Nanobody Design Against UPF0235 Protein DDG59_06610

The target, bacterial UPF0235 protein DDG59_06610: MTMRTERKFHDSSGGTAFVVRVVPKSARNEVAELMSDGTVRIHLTAPPVEGKANRQLIEFLADLFQVKASRVAILAGEKSKEKIISVEGLSPTAVEKILRDNIRDK

The starting nanobody, numbered sequentially along its chain: QVQLVESGGGLVQAGGSLRLSCAASGSISFSDANGWYRQAPGKQREVVATSSILDNPDYADSVKGRFTISRDNDKNTVDLQMNNLKPEDTADYYCRALKFTGLGMADVYWGQGTQVTVSS

Folding the sequences together gives this model.
Amino acid sequence: MTMRTERKFHDSSGGTAFVVRVVPKSARNEVAELMSDGTVRIHLTAPPVEGKANRQLIEFLADLFQVKASRVAILAGEKSKEKIISVEGLSPTAVEKILRDNIRDK
Amino acid sequence: QVQLVESGGGLVQAGGSLRLSCAASGSISFSDANGWYRQAPGKQREVVATSSILDNPDYADSVKGRFTISRDNDKNTVDLQMNNLKPEDTADYYCRALKFTGLGMADVYWGQGTQVTVSS
């Protein structure tokens, strides 16, 4: 029995993806804003050094969505401040609600 | 109604080549973000190659220079050309695509997988 057989994804649902704009070297990790074009602005404390901000981003989002880090991936834009992120196991509606509920700062 | 179907897997000797193809049905566009992933027995799934509207294609270090991801919008496919294959490339290969619906959120779609076995 392979993991593929047990964990085969459905054609219509493998999770949710969304666009993130990362602002590094911030005072704290937070969801700062859901922008008018749907981009999620996220502040991270990590410096803008390749790899460090990406690891922190994944761990921050995994904690936010209460999923294992292996369920969060950067699908595109690994070297860019704008990234496409996926989270397995959550619907687009659930993802949006969690993001909006966690916007606490101006 | 939305399906991703991988093809092109099989058994190949080391040093050989294979071309995987992922065909989408329904309203999926590969232009936003797409990728190829693989999972070897007993290991975690890993990224192999990604392509998007945001960036040039990106590859796992282990496949750089050997694999090429490409898109054909007319056929609605995304392909992975795999050259100079090694036994370490043996895995189930999956494609992934997105369908953006509304503001910034997208459904993620996975294919069912195609097996690649590289013999020495």

All structures and effects described here are predictions from a structural model, unverified by measurement.

Mutant 1. V108I alters the binder's CDR3, where Val108 lies along target Gly14 to Ala17 and forms backbone hydrogen bonds with Gly14 and Gly15. With V108I in place, the binder is predicted to outbind the starting design, and it becomes the running best. Ile108 keeps the Gly15 bond and rests against Gly15 and Thr16, while binder Met105 gains target Glu96. Position 108 itself loses contacts, so these do not readily explain the gain.

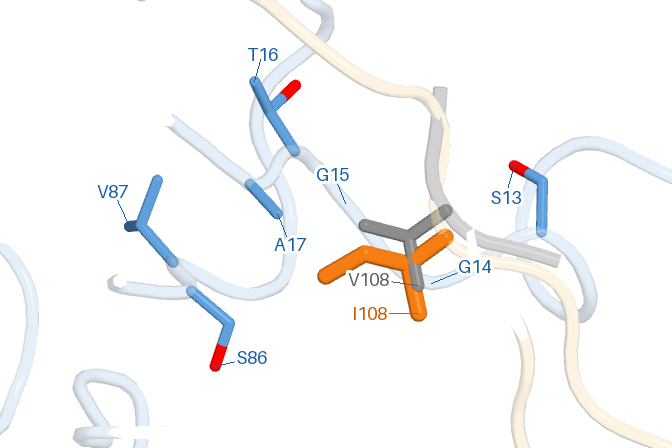
V108I beside target Gly14 to Ala17, with the old side chain gray, the new one orange and target residues blue. Here and below, any dashes link polar atoms that lie close in one sampled model; the text goes by what most predictions agree on, which may be fewer bonds.

Mutant 2. L103I and I108N both fall in CDR3, where Leu103 grazes target Gly38 and Glu96, and Ile108 meets target Gly15 and Thr16. Where both are made, predicted affinity drops sharply. The model cannot place the binder reliably. Polar asparagine may be a poor substitute for a packing side chain, but the two effects cannot be separated.

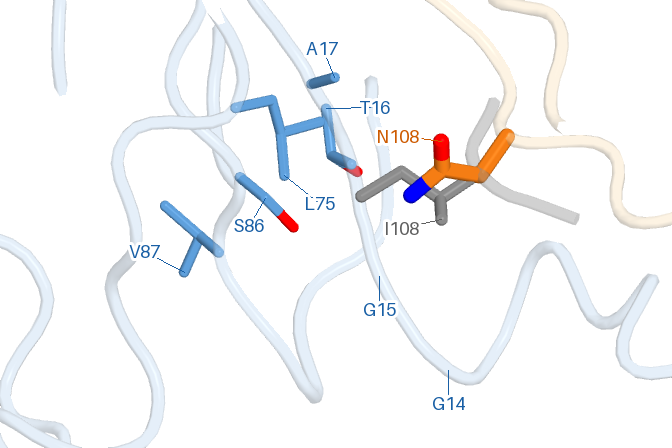
I108N near target Gly15, Thr16 and Ala17.

Mutant 3. L54A replaces a CDR2 leucine lying against target Ala76, Gly77 and Ile84, and F100L a CDR3 phenylalanine that brushes target Val19. This mutant is predicted to bind much more loosely, with no dependable binding mode. Both replacements remove nonpolar surface, which may leave gaps at the interface.

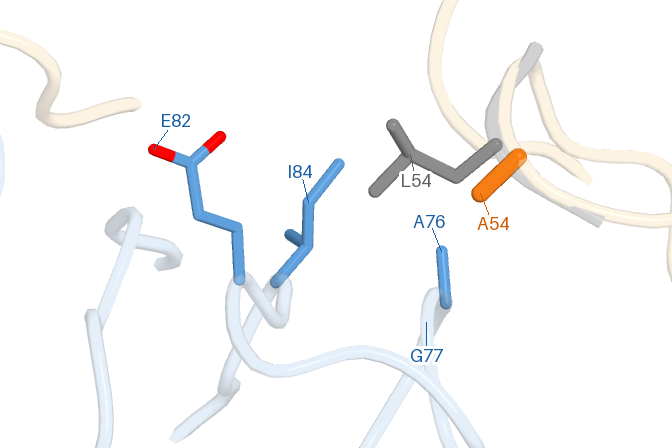
L54A near target Ala76, Gly77 and Ile84.

Mutant 4. D32E lengthens a CDR1 aspartate that just reaches target Ile84. Relative to the running best, predicted binding is essentially unchanged, and the replacement is not kept. Glu32 skims target Ala76 and Ile84, and binder Met105 adds target Val95. A carboxylate of either length probably offers little to this nonpolar spot.

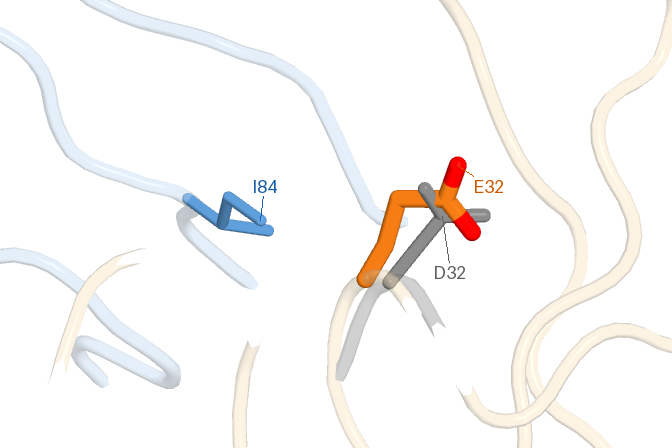
D32E beside target Ile84.

Mutant 5. G104L adds a side chain in CDR3, where Gly104 lightly contacts target Ala17, Phe18, Val19, Asp37 and Gly38. With G104L in place, the binder is expected to underperform the running best. No reliable complex emerges. Leucine may crowd these neighbors, or the loop may need a backbone shape that favors glycine.

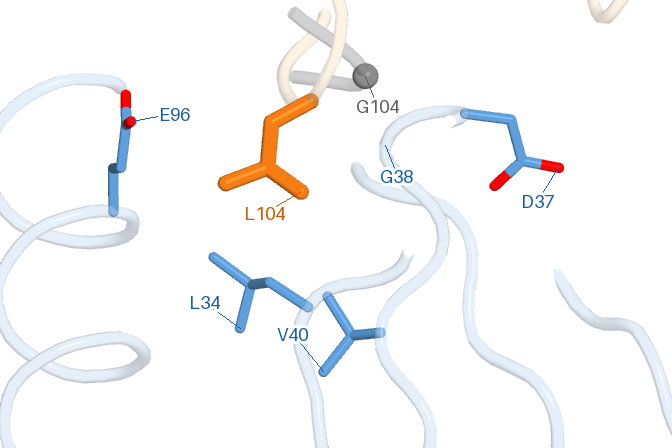
G104L near target Leu34, Asp37 and Gly38.

Mutant 6. D55E extends CDR2 Asp55, which hydrogen-bonds to the backbone of target Gly77, and L103A trims the leucine near target Gly38 and Glu96. Where these are made, computed affinity falls. The binder's position becomes uncertain. Glutamate may be too long for the Gly77 site, though the alanine could also contribute.

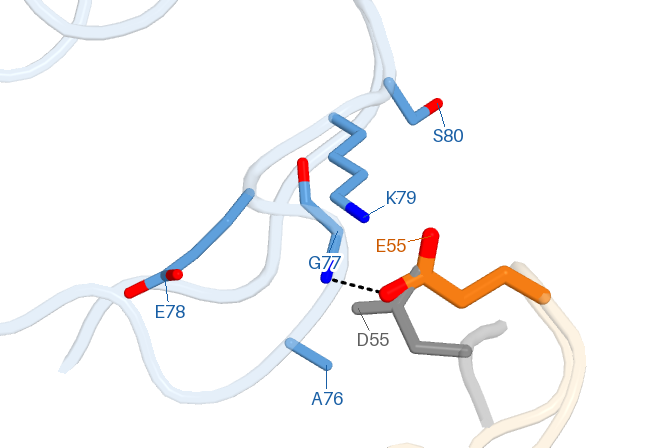
D55E near target Gly77 and Glu78.

Mutant 7. L54E changes the leucine against target Ala76, Gly77 and Ile84, and L98I the CDR3 leucine against target Ala17 and Leu75. The predicted result is far looser binding, without a trustworthy structure. Burying a charge against Ile84 is probably costly, although altered branching at 98 may matter too.

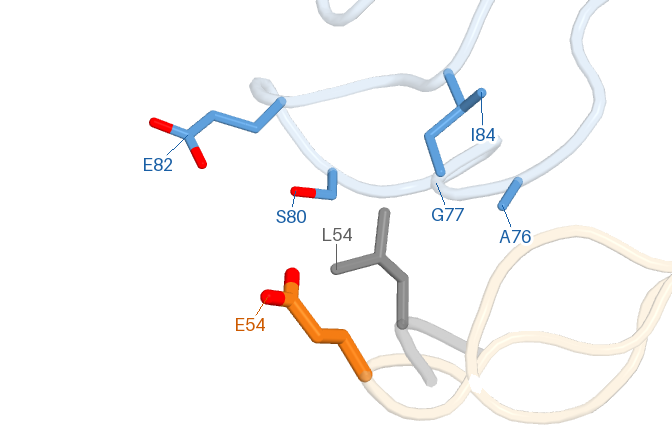
L54E near target Gly77, Glu82 and Ile84.

Mutant 8. L54I rebranches the leucine against target Ala76, Gly77 and Ile84, while L103H replaces the one grazing target Gly38 and Glu96. Predicted binding improves, and this mutant becomes the running best. Ile54 lies against target Lys83 and Ile84, His103 presses on target Glu96, and binder Met105 gains target Val95. Isoleucine preserves nonpolar bulk and histidine offers a polar partner to an acid, so either could be responsible.

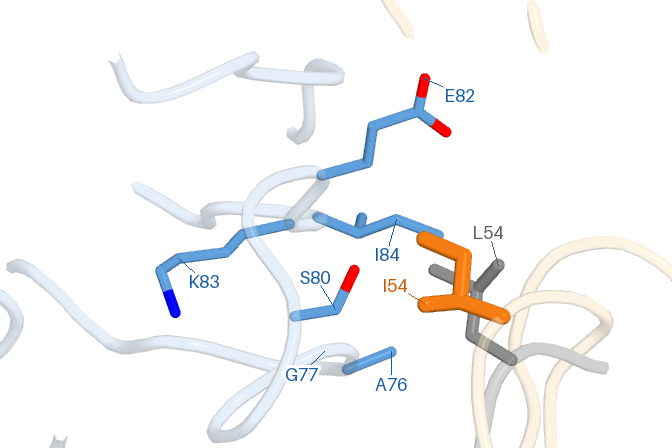
L54I beside target Lys83 and Ile84.

Mutant 9. F100N replaces the ring resting on target Val19, and G104T the glycine near target Ala17 to Val19, Asp37 and Gly38. With both in place, the binder appears in the model to fall far short of the running best. Its placement is unresolved. Lost aromatic packing and crowding at 104 are both plausible causes.

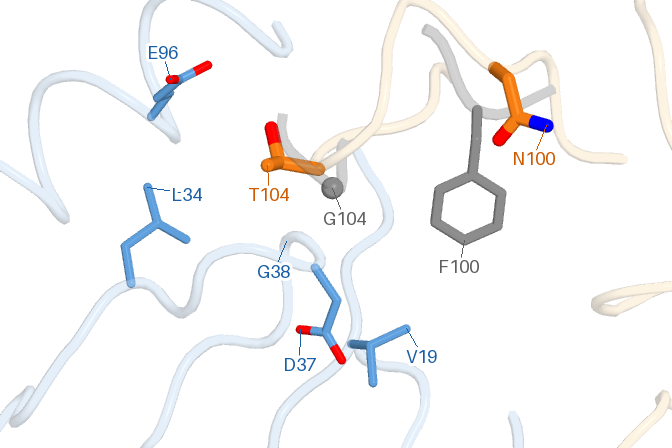
G104T and F100N near target Val19, Asp37 and Gly38.

Mutant 10. D55E is now made alone, at the aspartate bonded to the backbone of target Gly77. Predicted affinity drops steeply. Glu55 keeps the hydrogen bond, but the binder shifts on the target. The extra methylene may allow that bond only at the expense of the fit elsewhere.

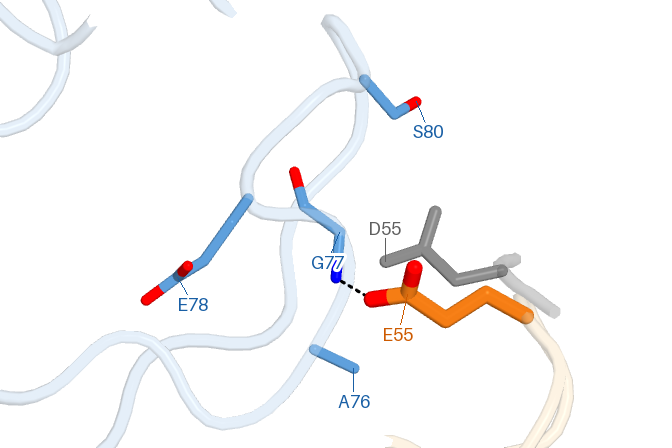
D55E beside target Ala76, Gly77 and Glu78.

Mutant 11. D55A removes the carboxylate bonded to target Gly77, and R96K changes a CDR3 arginine lying against target Leu75. This binder is predicted to hold the target much more loosely, and no convincing arrangement is found. Alanine cannot make the side-chain hydrogen bond and lysine lacks arginine's flat guanidinium group; either loss might count.

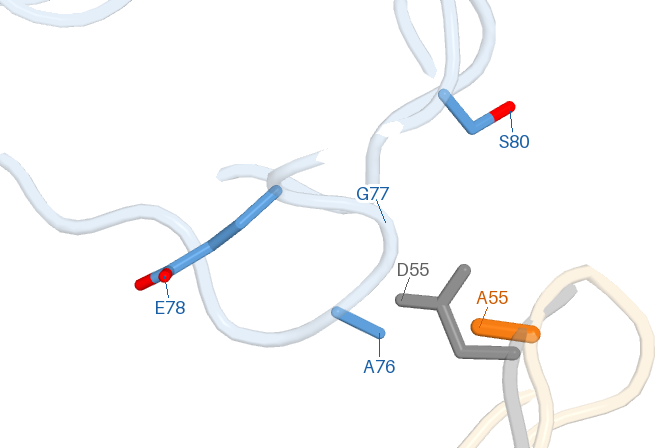
D55A near target Gly77 and Glu78.

Mutant 12. I54N changes the isoleucine against target Lys83 and Ile84, and A106P a CDR3 alanine whose backbone hydrogen-bonds to that of target Ala17. Relative to the running best, predicted binding deteriorates greatly. The complex cannot be modelled reliably. Proline has no amide hydrogen and may disrupt the backbone pairing, while asparagine may give up nonpolar packing.

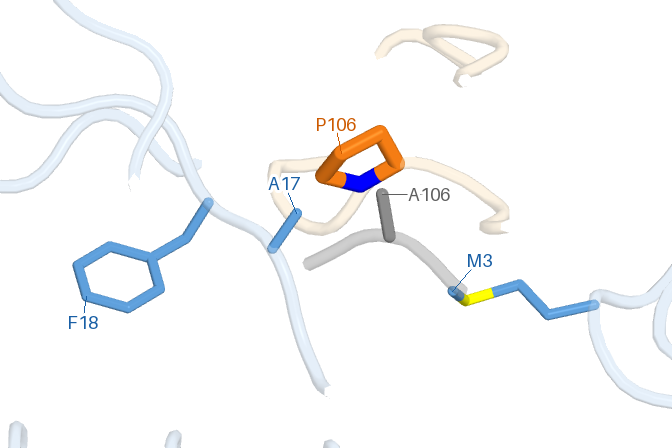
A106P near target Ala17 and Phe18.

Mutant 13. D32Q neutralizes the aspartate at the edge of target Ile84. With D32Q in place, the binder is predicted to roughly match the running best, which is retained. Gln32 makes the same faint contact, suggesting that removing the charge alone achieves little.

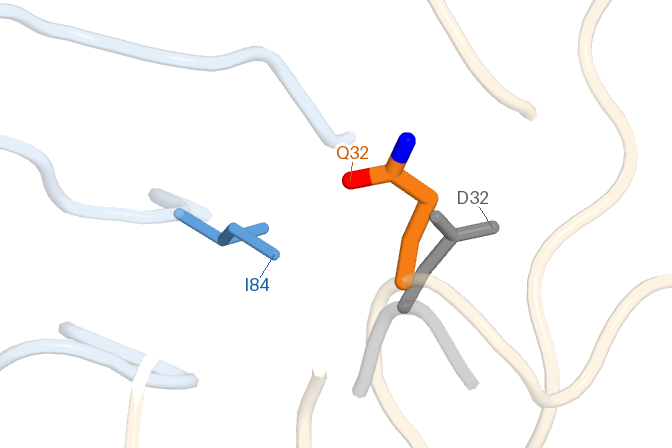
D32Q beside target Ile84.

Mutant 14. D32L replaces that same aspartate near target Ile84, and D107R a CDR3 aspartate lying against target Pro92. Where both are made, predicted affinity climbs, giving a new running best. The binder shifts: Leu32 settles against Ile84, Arg107 stays on Pro92, and binder Thr101 also reaches Pro92, while binder Ala106 loses its packing against target Ala17. Leucine plausibly suits Ile84 better than the polar residues do, but its share of the gain is not isolated.

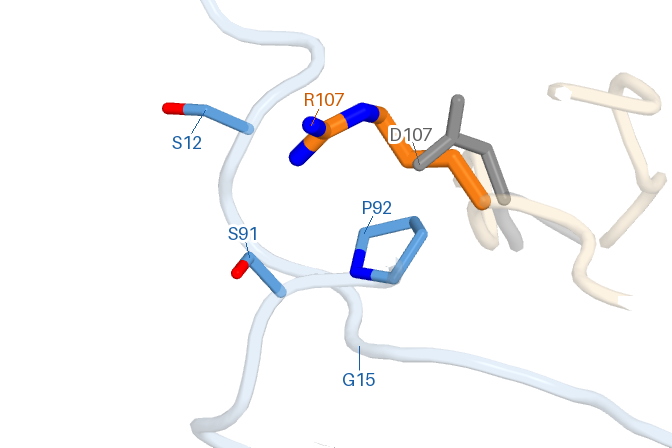
D107R near target Ser91 and Pro92.

Mutant 15. R107Y replaces the arginine on target Pro92, and I108V shortens the isoleucine that now spans target Gly14 to Ala17 and Ser86. The mutant is predicted to bind more loosely. Tyr107 retains Pro92, but Val108 misses Ala17 and Ser86. Binder His103 and Met105 also lose their packing against target Glu96 and Val95, respectively. The smaller valine may fill its site less well, consistent with mutant 1, though tyrosine may share the cost.

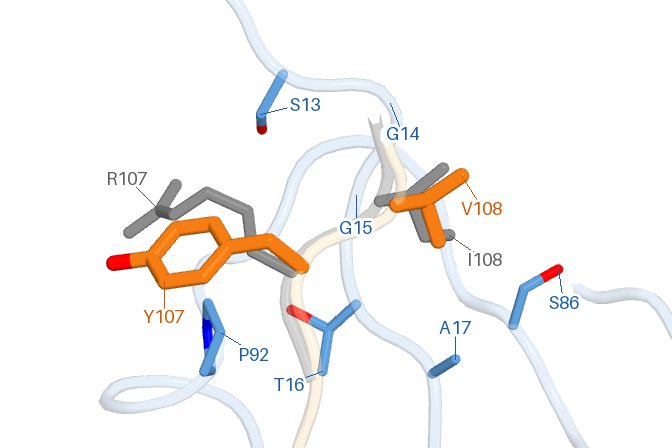
I108V and R107Y near target Gly14 to Ala17, Ser86 and Pro92.

Mutant 16. D55S shortens the residue bonded to target Gly77, and I108L rebranches the one spanning target Gly14 to Ala17 and Ser86. Predicted binding deteriorates. Ser55 loses the hydrogen bond and only skims target Ala76 and Gly77, while Leu108 keeps its bond and packing with Gly15 alone. Binder Ile54 gains Ala76, which apparently does not compensate.

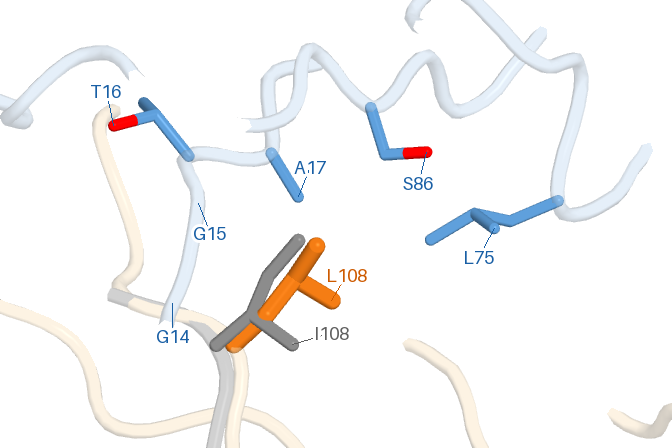
I108L near target Gly15, Thr16 and Ser86.

Mutant 17. G104L enlarges the glycine near target Ala17 to Val19 and Gly38, and I108F the isoleucine along target Gly14 to Ala17 and Ser86. With both in place, the binder is predicted to underperform the running best badly, with no credible placement. G104L was already unfavorable alone, and the rigid ring at 108 may add crowding.

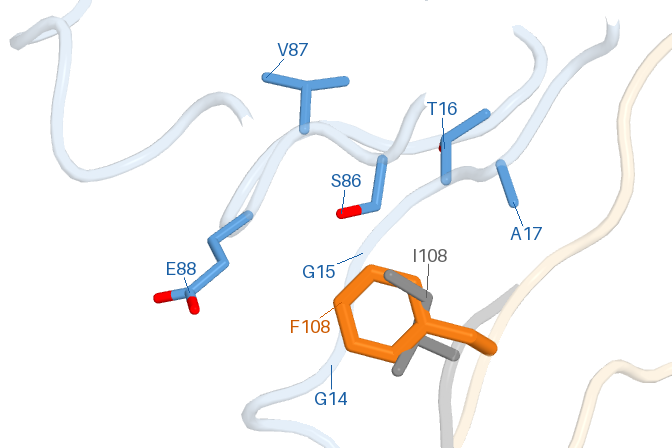
I108F near target Gly15, Thr16 and Ser86.

Mutant 18. L32F enlarges the leucine against target Ile84, and D55N converts the acid bonded to target Gly77 into an amide. Where these are made, predicted affinity plunges. Phe32 reaches target Val19 as well as Ile84, and Asn55 keeps the hydrogen bond, so the contacts do not explain the loss.

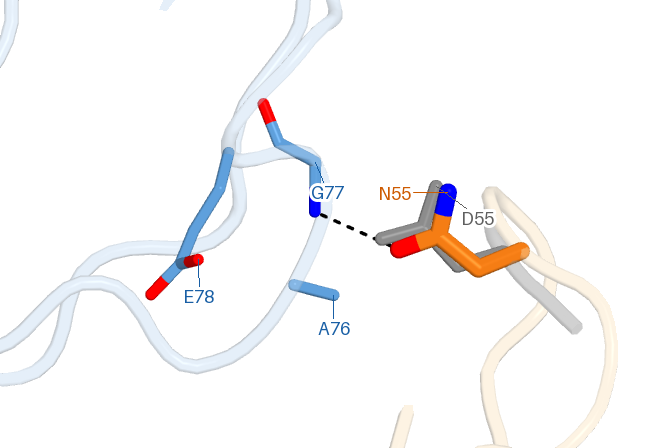
D55N beside target Ala76, Gly77 and Glu78.

The best design overall is mutant 14, carrying D32L, L54I, L103H, D107R and V108I. It is predicted to bind far better than the starting nanobody, with moderate confidence in the modelled interface.

Its sequence: QVQLVESGGGLVQAGGSLRLSCAASGSISFSLANGWYRQAPGKQREVVATSSIIDNPDYADSVKGRFTISRDNDKNTVDLQMNNLKPEDTADYYCRALKFTGHGMARIYWGQGTQVTVSS

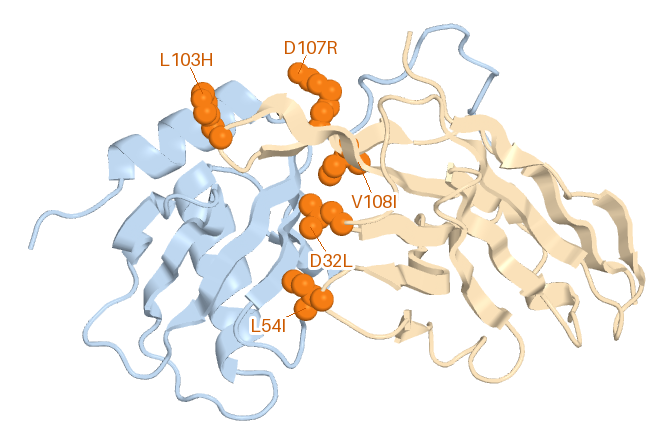
The final complex, with the target pale blue, the binder pale orange and side chains that differ from the start as orange spheres.

The predictions favor a binder whose CDR3 pairs backbone to backbone with the target, Ala106 with target Ala17 and Ile108 with target Gly15. Isoleucine is the preferred side chain at 108, covering target Gly14 to Ala17 and Ser86. Binder Met105 bridges target Thr16 and Phe18 to the helix bearing Pro92, Val95 and Glu96. There, binder His103 hydrogen-bonds to Glu96, and Thr101 and Arg107 rest on Pro92. Binder Arg96 and Leu98 lie against target Leu75 and Ala17, respectively.

Around target Ile84, the predictions favor medium-sized aliphatic residues, Leu32 and Ile54. They also favor keeping Asp55 for the backbone of target Gly77, since every mutant altering it fares worse, even when the hydrogen bond survives. They disfavor side chains at 104, proline at 106, small or polar residues at 54, aromatic rings at 32 and 108, and loss of Phe100. Most of these cautions come from paired replacements, so the evidence is firmest for keeping Asp55 and Gly104 and for choosing isoleucine over valine at 108.